Q: What is the target?

A: It is a DNA-binding protein of the MmcQ/YjbR family, and the binder is an antibody Fv.

Q: Here is the target sequence: MSYEQVISKIVREEGVEHSTMMSTPCIRYKGQFMSMMFDRENALIIKVSADRVNELIAQGRGLEFNFTKKRFKEWVLIPLDYEADYESYIYEALEYAKTKA

And here is the starting Fv: VH: QVQLVQSGAEVKKPGSSVKVSCKASGGSFTKGLFSWVRQAPGQGLEYLGWISPKDNFAKYNEKFKGRVTITADKSTSTAYMELSSLRSEDTAVYYCARFIPELKETGKEEFYWGQGTMVTVSS VL: DVVMTQSPLSLPVTLGQPASISCRSSQSLLDSKGNNMLYWFQQRPGQSPRRLIYKASNRDSGVPDRFSGSGSGTDFTLKISRVEAEDVGVYYCMQLLTELWTFGQGTKLEIK

Co-folded model of the target and the binder:
Amino acid sequence: MSYEQVISKIVREEGVEHSTMMSTPCIRYKGQFMSMMFDRENALIIKVSADRVNELIAQGRGLEFNFTKKRFKEWVLIPLDYEADYESYIYEALEYAKTKA
Amino acid sequence: QVQLVQSGAEVKKPGSSVKVSCKASGGSFTKGLFSWVRQAPGQGLEYLGWISPKDNFAKYNEKFKGRVTITADKSTSTAYMELSSLRSEDTAVYYCARFIPELKETGKEEFYWGQGTMVTVSS
Amino acid sequence: DVVMTQSPLSLPVTLGQPASISCRSSQSLLDSKGNNMLYWFQQRPGQSPRRLIYKASNRDSGVPDRFSGSGSGTDFTLKISRVEAEDVGVYYCMQLLTELWTFGQGTKLEIK
Repeated sequence: MSYEQVISKIVREEGVEHSTMMSTPCIRYKGQFMSMMFDRENALIIKVSADRVNELIAQGRGLEFNFTKKRFKEWVLIPLDYEADYESYIYEALEYAKTKA
Repeated sequence: QVQLVQSGAEVKKPGSSVKVSCKASGGSFTKGLFSWVRQAPGQGLEYLGWISPKDNFAKYNEKFKGRVTITADKSTSTAYMELSSLRSEDTAVYYCARFIPELKETGKEEFYWGQGTMVTVSS
Repeated sequence: DVVMTQSPLSLPVTLGQPASISCRSSQSLLDSKGNNMLYWFQQRPGQSPRRLIYKASNRDSGVPDRFSGSGSGTDFTLKISRVEAEDVGVYYCMQLLTELWTFGQGTKLEIK
């Protein structure tokens, strides 16, 4: 599923809402950042645990997010090449956000 | 089918460098990882590192102390491993390997090995 | 660093008899999705390695059903129900959980 298809479905989940991150559309769970498209790199950002970020990179599924001075250890880029799996990744972000709320 | 064809055997002197190529055919070159593994005569397998061909981000085994460089060229579908400051203990067969994680569109995880490249370092 | 320890390192077997190879990791190989990131490879004499088992228990395509993998967390086993002459070679376990993959030492299977 594309990002847009997934978010039209996932916002029906309790606590999931449309929001913004630095003027870019995103989704949040009870205020916790979950996911957004990073158009500059044609990739999905998801927030998951730092260990899961490292797993995704080591398994060839994710790319390091390094576009800011501050290191976002819990952000990983999922290339558009893996768009068919975006639903699974966005639901991982939801489960992680639930652990933070 | 993904196939990995490596460059031919090399004989090198200590202190020189070697660059081994691994040409991939079949499948999407930018998905998954390319890995390099070596095997000294009569020894086990030793992992050198991997590269993500999508962004050319590479990760290395610290044992090689910055002597190894792994790169990928999308235009030729070829991964490379360069080992510098060669020593006699670097004599080994060098393998490339390719890992493609399970994708929804294929329903399978894939792991392929090249045929190996013998590198002999002798004075 | 994840240390992978195989036993035995040398395994002489009579044709038609079972063989069992143990692999132990220094830490759990379960990822956050519950997968055991443990892999088994076979290397026949003079050949490249070949994957036999992925994610601890899944047989790769074209691998005979006499090969099976089991275990979870830190302890894993590769079994060959009836050893054939073509099974001669070295067997390696490998972990794919951490950013740098590590191999066990290898188990050399020989026909006695």

Where is the site?

A: It spans the target's helix around E55 to Q59, the following loop from G60 to L63, and a stretch from P79 to A84. The light chain (LC) mainly meets the helix, and the heavy chain (HC) covers the loops. Numbering is sequential along each chain. All structures and outcomes here are predictions rather than measurements, and real binding may differ.

Q: LC M37 rests against target Q59. What does M37->N do?

A: Predicted affinity is far lower than the start's, and no reliable pose emerges. The shorter, polar asparagine may be unable to cover Q59.

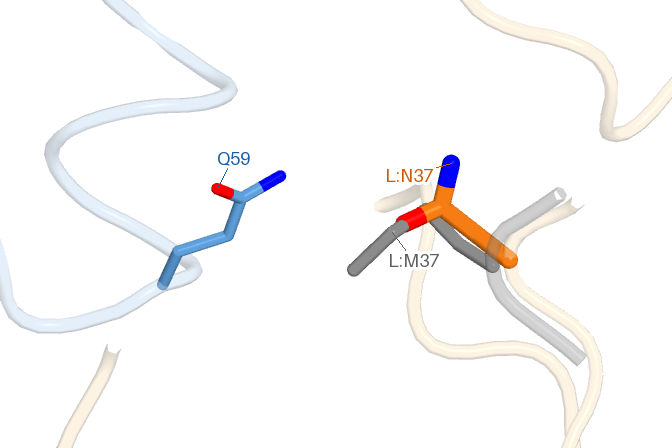
LC M37->N is overlaid on the earlier pose near target Q59, with the old side chain gray, the new one orange and target residues blue. Dashes in these pictures mark polar contacts in a single prediction; some don't hold up in repeat predictions, and the text doesn't count them.

Q: What about HC K31->E, where the lysine lies against target D81?

A: This candidate greatly underperforms in silico and cannot be placed with confidence. A negative charge beside D81 is probably repelled.

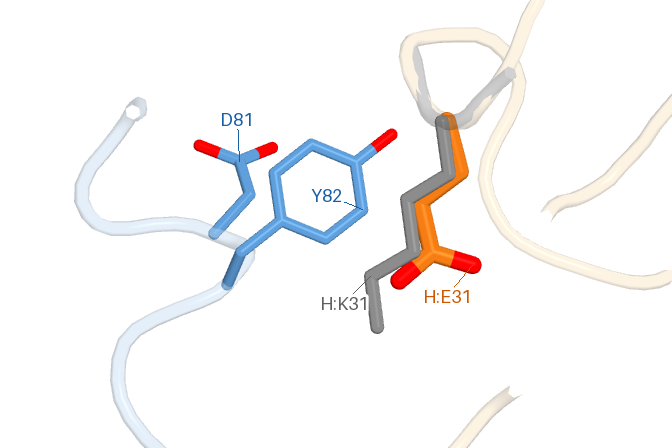
HC K31->E is overlaid on the earlier pose near target D81 and Y82.

Q: HC L103 touches target Y82. How does L103->T fare?

A: Predicted affinity is higher, making this the current lead. Threonine keeps the Y82 contact, while LC K55 moves near the like-charged target R61. These contacts don't explain the gain.

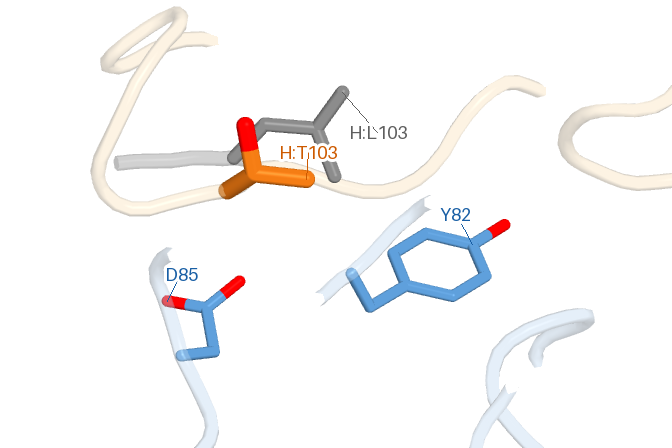
HC L103->T is shown with target Y82 and D85.

Q: And HC F99->D, where the ring lies on target Q59?

A: It is expected to be a much weaker binder than the current lead. Its pose is uncertain, but aspartate likely removes a broad packing surface and puts a charge where water is scarce.

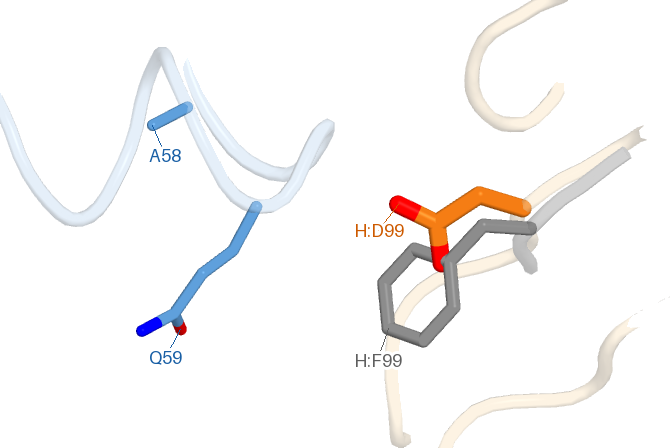
HC F99->D is overlaid on the earlier pose near target A58 and Q59.

Q: LC S32 hydrogen-bonds to target E55 through backbone and side chain, and LC M37 touches target Q59. What about S32->E with M37->S?

A: The pair is computed to be highly unfavorable. The Fv docks differently: LC E32 meets target M21 and F33 and forms a salt bridge with target R28, while LC S37 meets target M22. Repulsion from E55 or lost Q59 packing could each spoil the original fit.

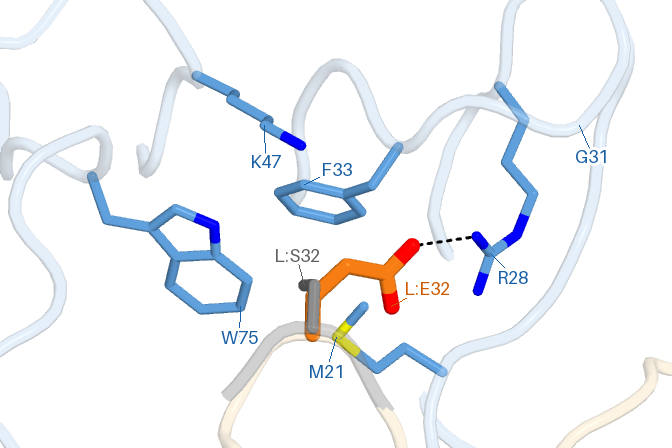
LC S32->E is shown near target M21, R28 and F33, with the old binder overlaid on the new pose.

Q: HC D55 sits against target L63. What does D55->F do?

A: It outperforms in silico and becomes the current lead. The ring reaches target L63, L77 and P79, a hydrophobic patch that probably suits it better than an acid. HC F57 also picks up L63 as HC K54 leaves it.

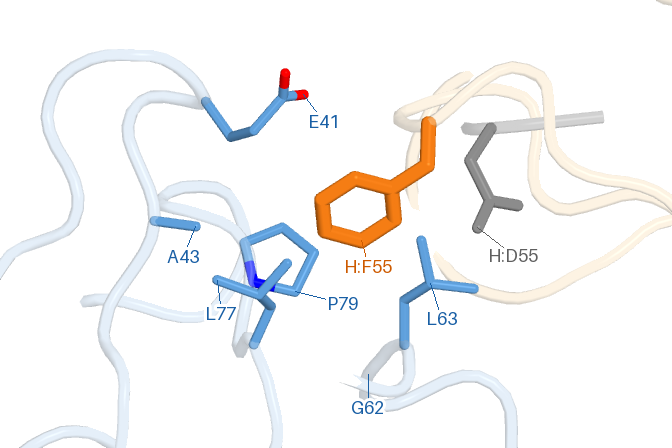
HC D55->F is shown with target L63, L77 and P79.

Q: LC D31 lies against the like-charged target E55 and hydrogen-bonds to target Q59, while LC T98 grazes target A58. How about D31->I with T98->D?

A: Predicted affinity is much lower. The pose changes, with LC I31 meeting target M22, F65 and N66, and LC D98 brushing target T20. Losing the Q59 bond may matter, but neither edit can be singled out.

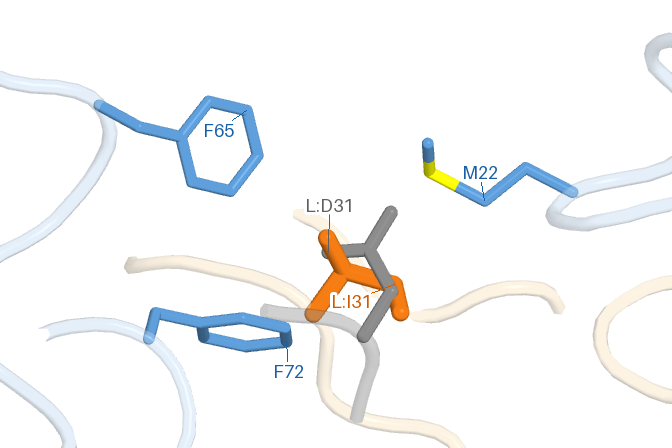
LC D31->I is shown near target M22, F65 and F72, with the old binder overlaid on the new pose.

Q: What does HC F99->L do at that ring's contact with target Q59?

A: The candidate underperforms in silico. Leucine still touches Q59, but HC T103, K104 and E105 lose contact with target Y82, D85 and A84, respectively. An aromatic ring here may help position the rest of CDR-H3.

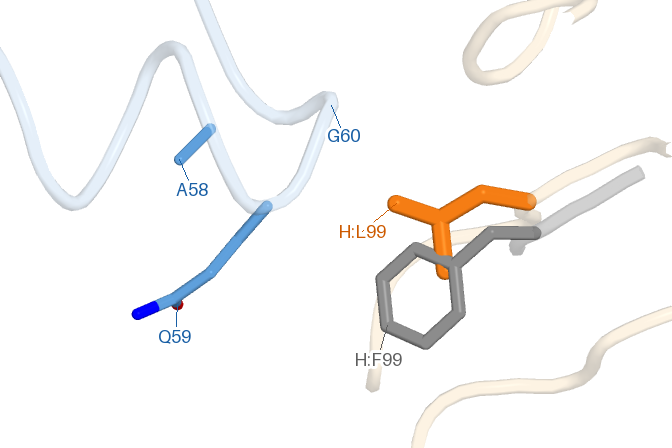
HC F99->L is shown with target A58, Q59 and G60.

Q: HC K31 now touches target D81 and Y82. What about K31->Y?

A: A weaker binder is expected. Tyrosine keeps D81 but loses Y82. A flexible, positive side chain seems better suited beside this acid than a ring or another acid.

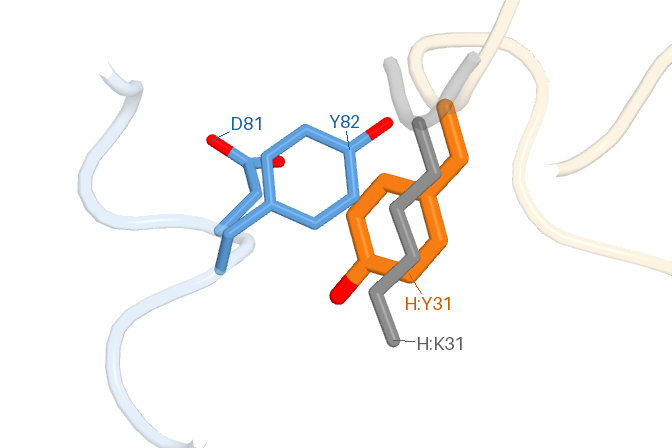
HC K31->Y is shown with target D81 and Y82.

Q: HC F55 covers target L63, L77 and P79. How does F55->Y compare?

A: It is computed to be strongly unfavorable, and no dependable pose is found. The added hydroxyl may be crowded or lack a hydrogen-bond partner on this nonpolar patch.

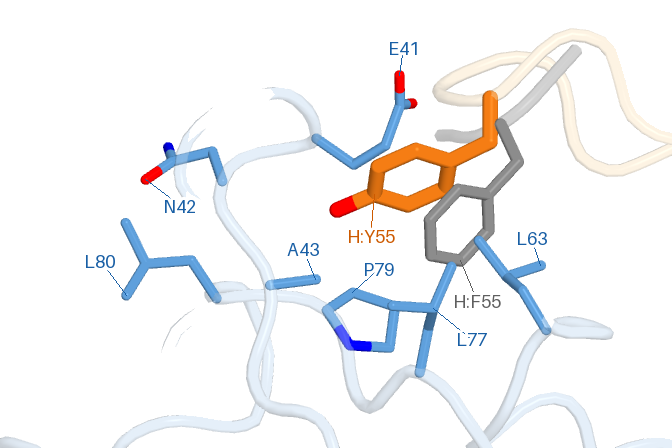
HC F55->Y is shown with target A43, L63, L77 and P79.

Q: HC S52 has no consistent target contact. What does S52->N do?

A: Predicted affinity is higher, so the edit joins the current lead. Asparagine just reaches target G60 and G62, perhaps filling a small gap. Target Q59 gains HC L33 but loses LC D31, M37 and L96, so the cause is unclear.

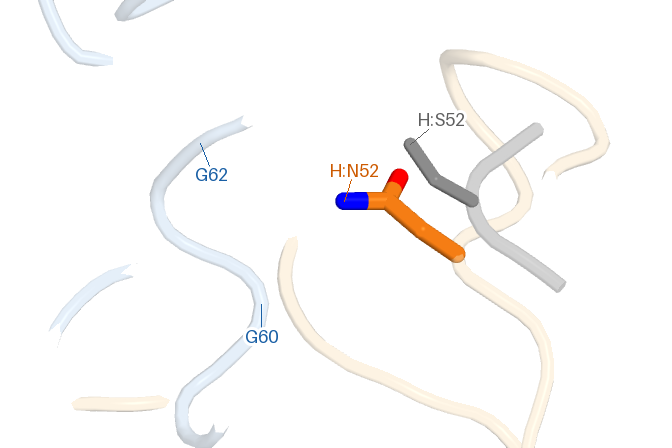
HC S52->N is shown with target G60 and G62.

Q: And HC P101->D, where proline rests on target R61 and Y82?

A: It underperforms by a wide margin in silico. Aspartate forms a salt bridge with R61 but loses Y82. The charge pair apparently cannot replace proline's packing and its restraint on the loop.

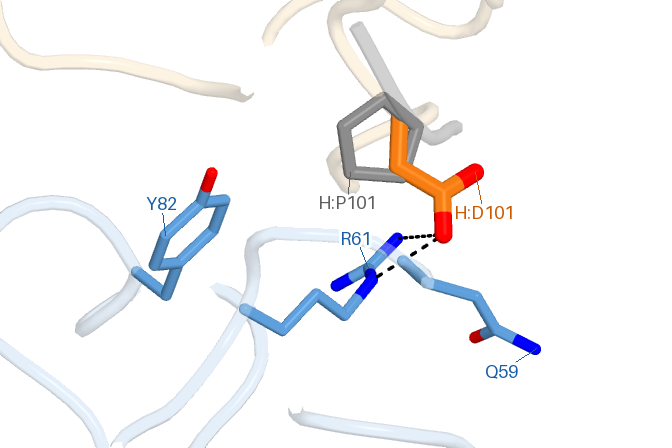
HC P101->D is shown with target Q59, R61 and Y82.

Q: HC K54 touches target P79 and forms a salt bridge with target D81, while LC E99 contacts target I57 and A58. What about HC K54->Y with LC E99->K?

A: This is expected to be a stronger binder, and both edits enter the current lead. HC Y54 lies on P79 and D81 and hydrogen-bonds to the backbone of target N42 and L80. Its neighbor F55 packs more widely, while LC K99 only grazes A58. The tyrosine's bonds may help, but the two edits' contributions cannot be separated.

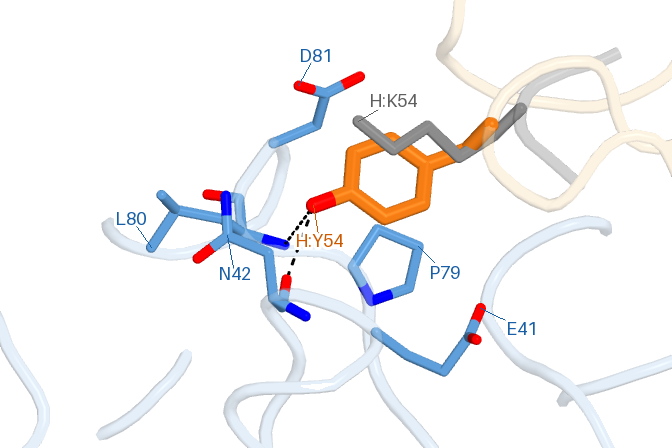
HC K54->Y is shown with target N42, P79, L80 and D81.

Q: HC N52 lightly touches target G60 and G62. How does N52->R fare?

A: Predicted affinity is far lower. Arginine hydrogen-bonds to the backbone of target I57 and G62, but HC L33 loses target Q59 and G60, and HC K31 loses target Y82. Its bulk probably displaces CDR-H1.

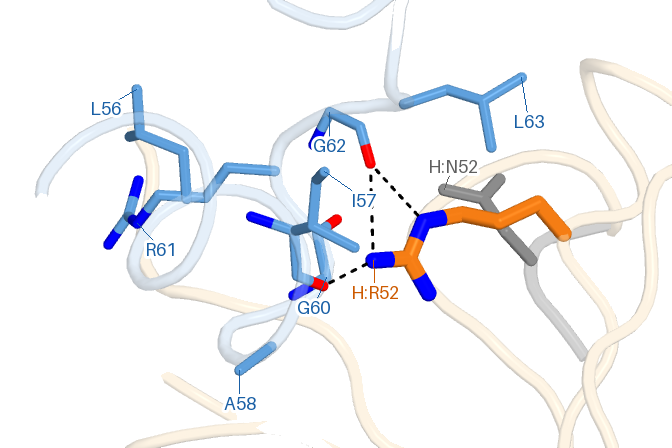
HC N52->R is shown with target I57, G60 and G62.

Q: HC F57 rests on target L63, and LC K99 grazes target A58. What about HC F57->A with LC K99->I?

A: The candidate performs about equally in silico, so the current lead stays. Alanine nearly loses L63, while isoleucine meets target N54 and I57, and LC W101 bonds to the backbone of A58. Gains may offset losses, or neither edit may matter much.

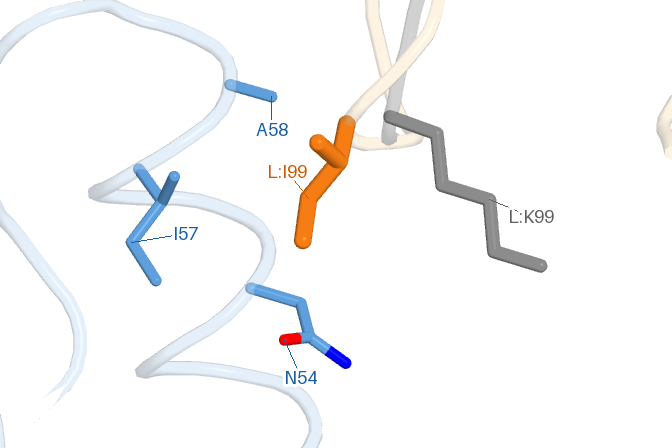
LC K99->I is shown with target N54, I57 and A58.

Q: And HC F99->Y, at the ring against target Q59?

A: Predicted affinity is essentially unchanged, and the edit is not kept. Tyrosine preserves the Q59 contact, suggesting that either aromatic ring serves.

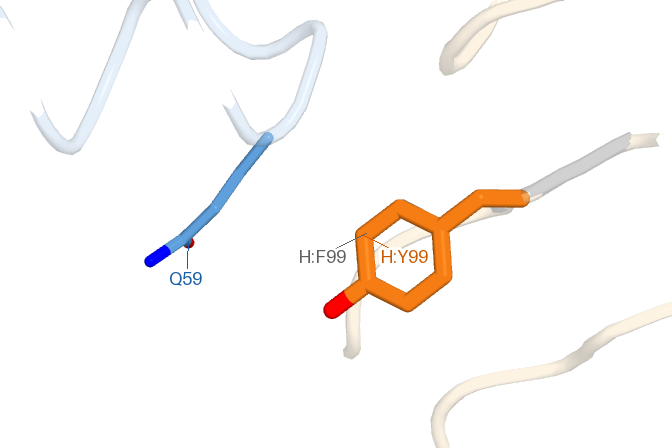
HC F99->Y is shown with target Q59.

Q: LC T98 brushes target N54 and A58. What does T98->V do?

A: It is computed to be roughly neutral, so threonine stays. Valine only skims A58, and the hydroxyl probably contributes little at this edge.

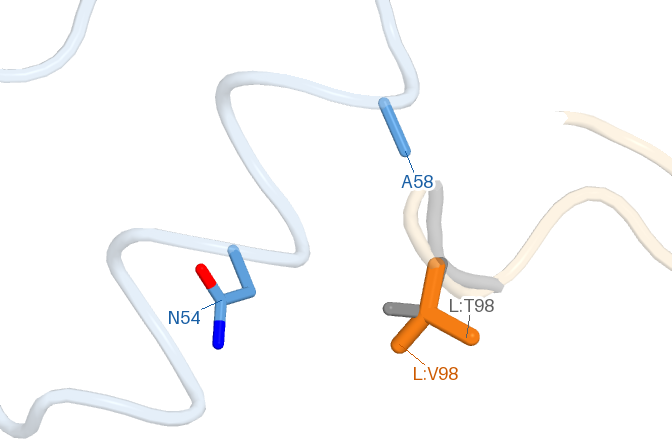
LC T98->V is shown with target N54 and A58.

Q: The backbone of HC G32 hydrogen-bonds to target Y82. What about G32->Y?

A: A far weaker binder is expected, with no trustworthy pose. Glycine likely permits a close approach that a large ring blocks.

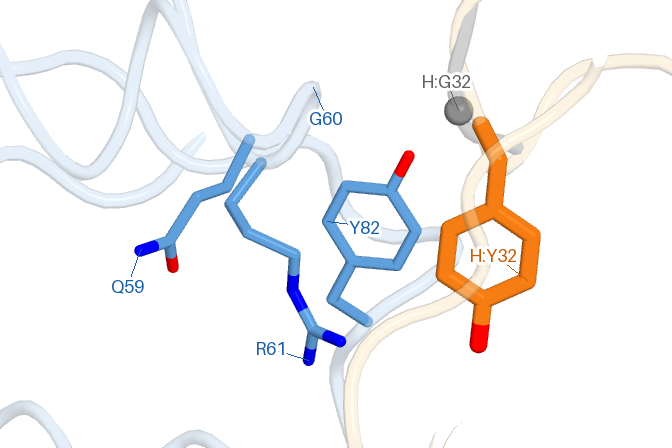
HC G32->Y is shown with target Q59, G60, R61 and Y82.

Q: Which design is best overall?

A: The current lead, carrying HC S52->N, K54->Y, D55->F and L103->T with LC E99->K. Its predicted affinity is far higher than the start's, and its interface is modelled with confidence.

Its sequence is: VH: QVQLVQSGAEVKKPGSSVKVSCKASGGSFTKGLFSWVRQAPGQGLEYLGWINPYFNFAKYNEKFKGRVTITADKSTSTAYMELSSLRSEDTAVYYCARFIPETKETGKEEFYWGQGTMVTVSS VL: DVVMTQSPLSLPVTLGQPASISCRSSQSLLDSKGNNMLYWFQQRPGQSPRRLIYKASNRDSGVPDRFSGSGSGTDFTLKISRVEAEDVGVYYCMQLLTKLWTFGQGTKLEIK

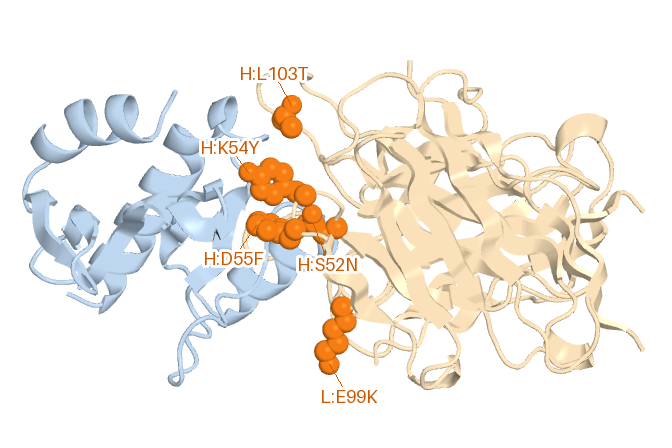
The final complex shows the target in pale blue and the binder in pale orange, with side chains that differ from the start as orange spheres.

Q: What does this target want from a binder?

A: The predictions favor phenylalanine at HC 55 on the hydrophobic patch of target L63, L77 and P79, with a modest asparagine at HC 52. Tyrosine at HC 54 reaches the target's backbone, though its support comes from a paired edit.

Around target R61, D81 and Y82, they favor lysine at HC 31, glycine at HC 32, proline at HC 101 and threonine at HC 103. Along the helix, they favor an aromatic ring at HC 99 and methionine at LC 37 against target Q59, and the best design keeps LC S32 bonded to target E55. LC 98 and 99 appear more tolerant.

They disfavor acids at HC 31, 55, 99 and 101, bulk at HC 32 and 52, a hydroxyl on the HC 55 ring, and a short polar residue at LC 37. A new salt bridge or hydrogen bond is not expected to help reliably when it costs existing packing.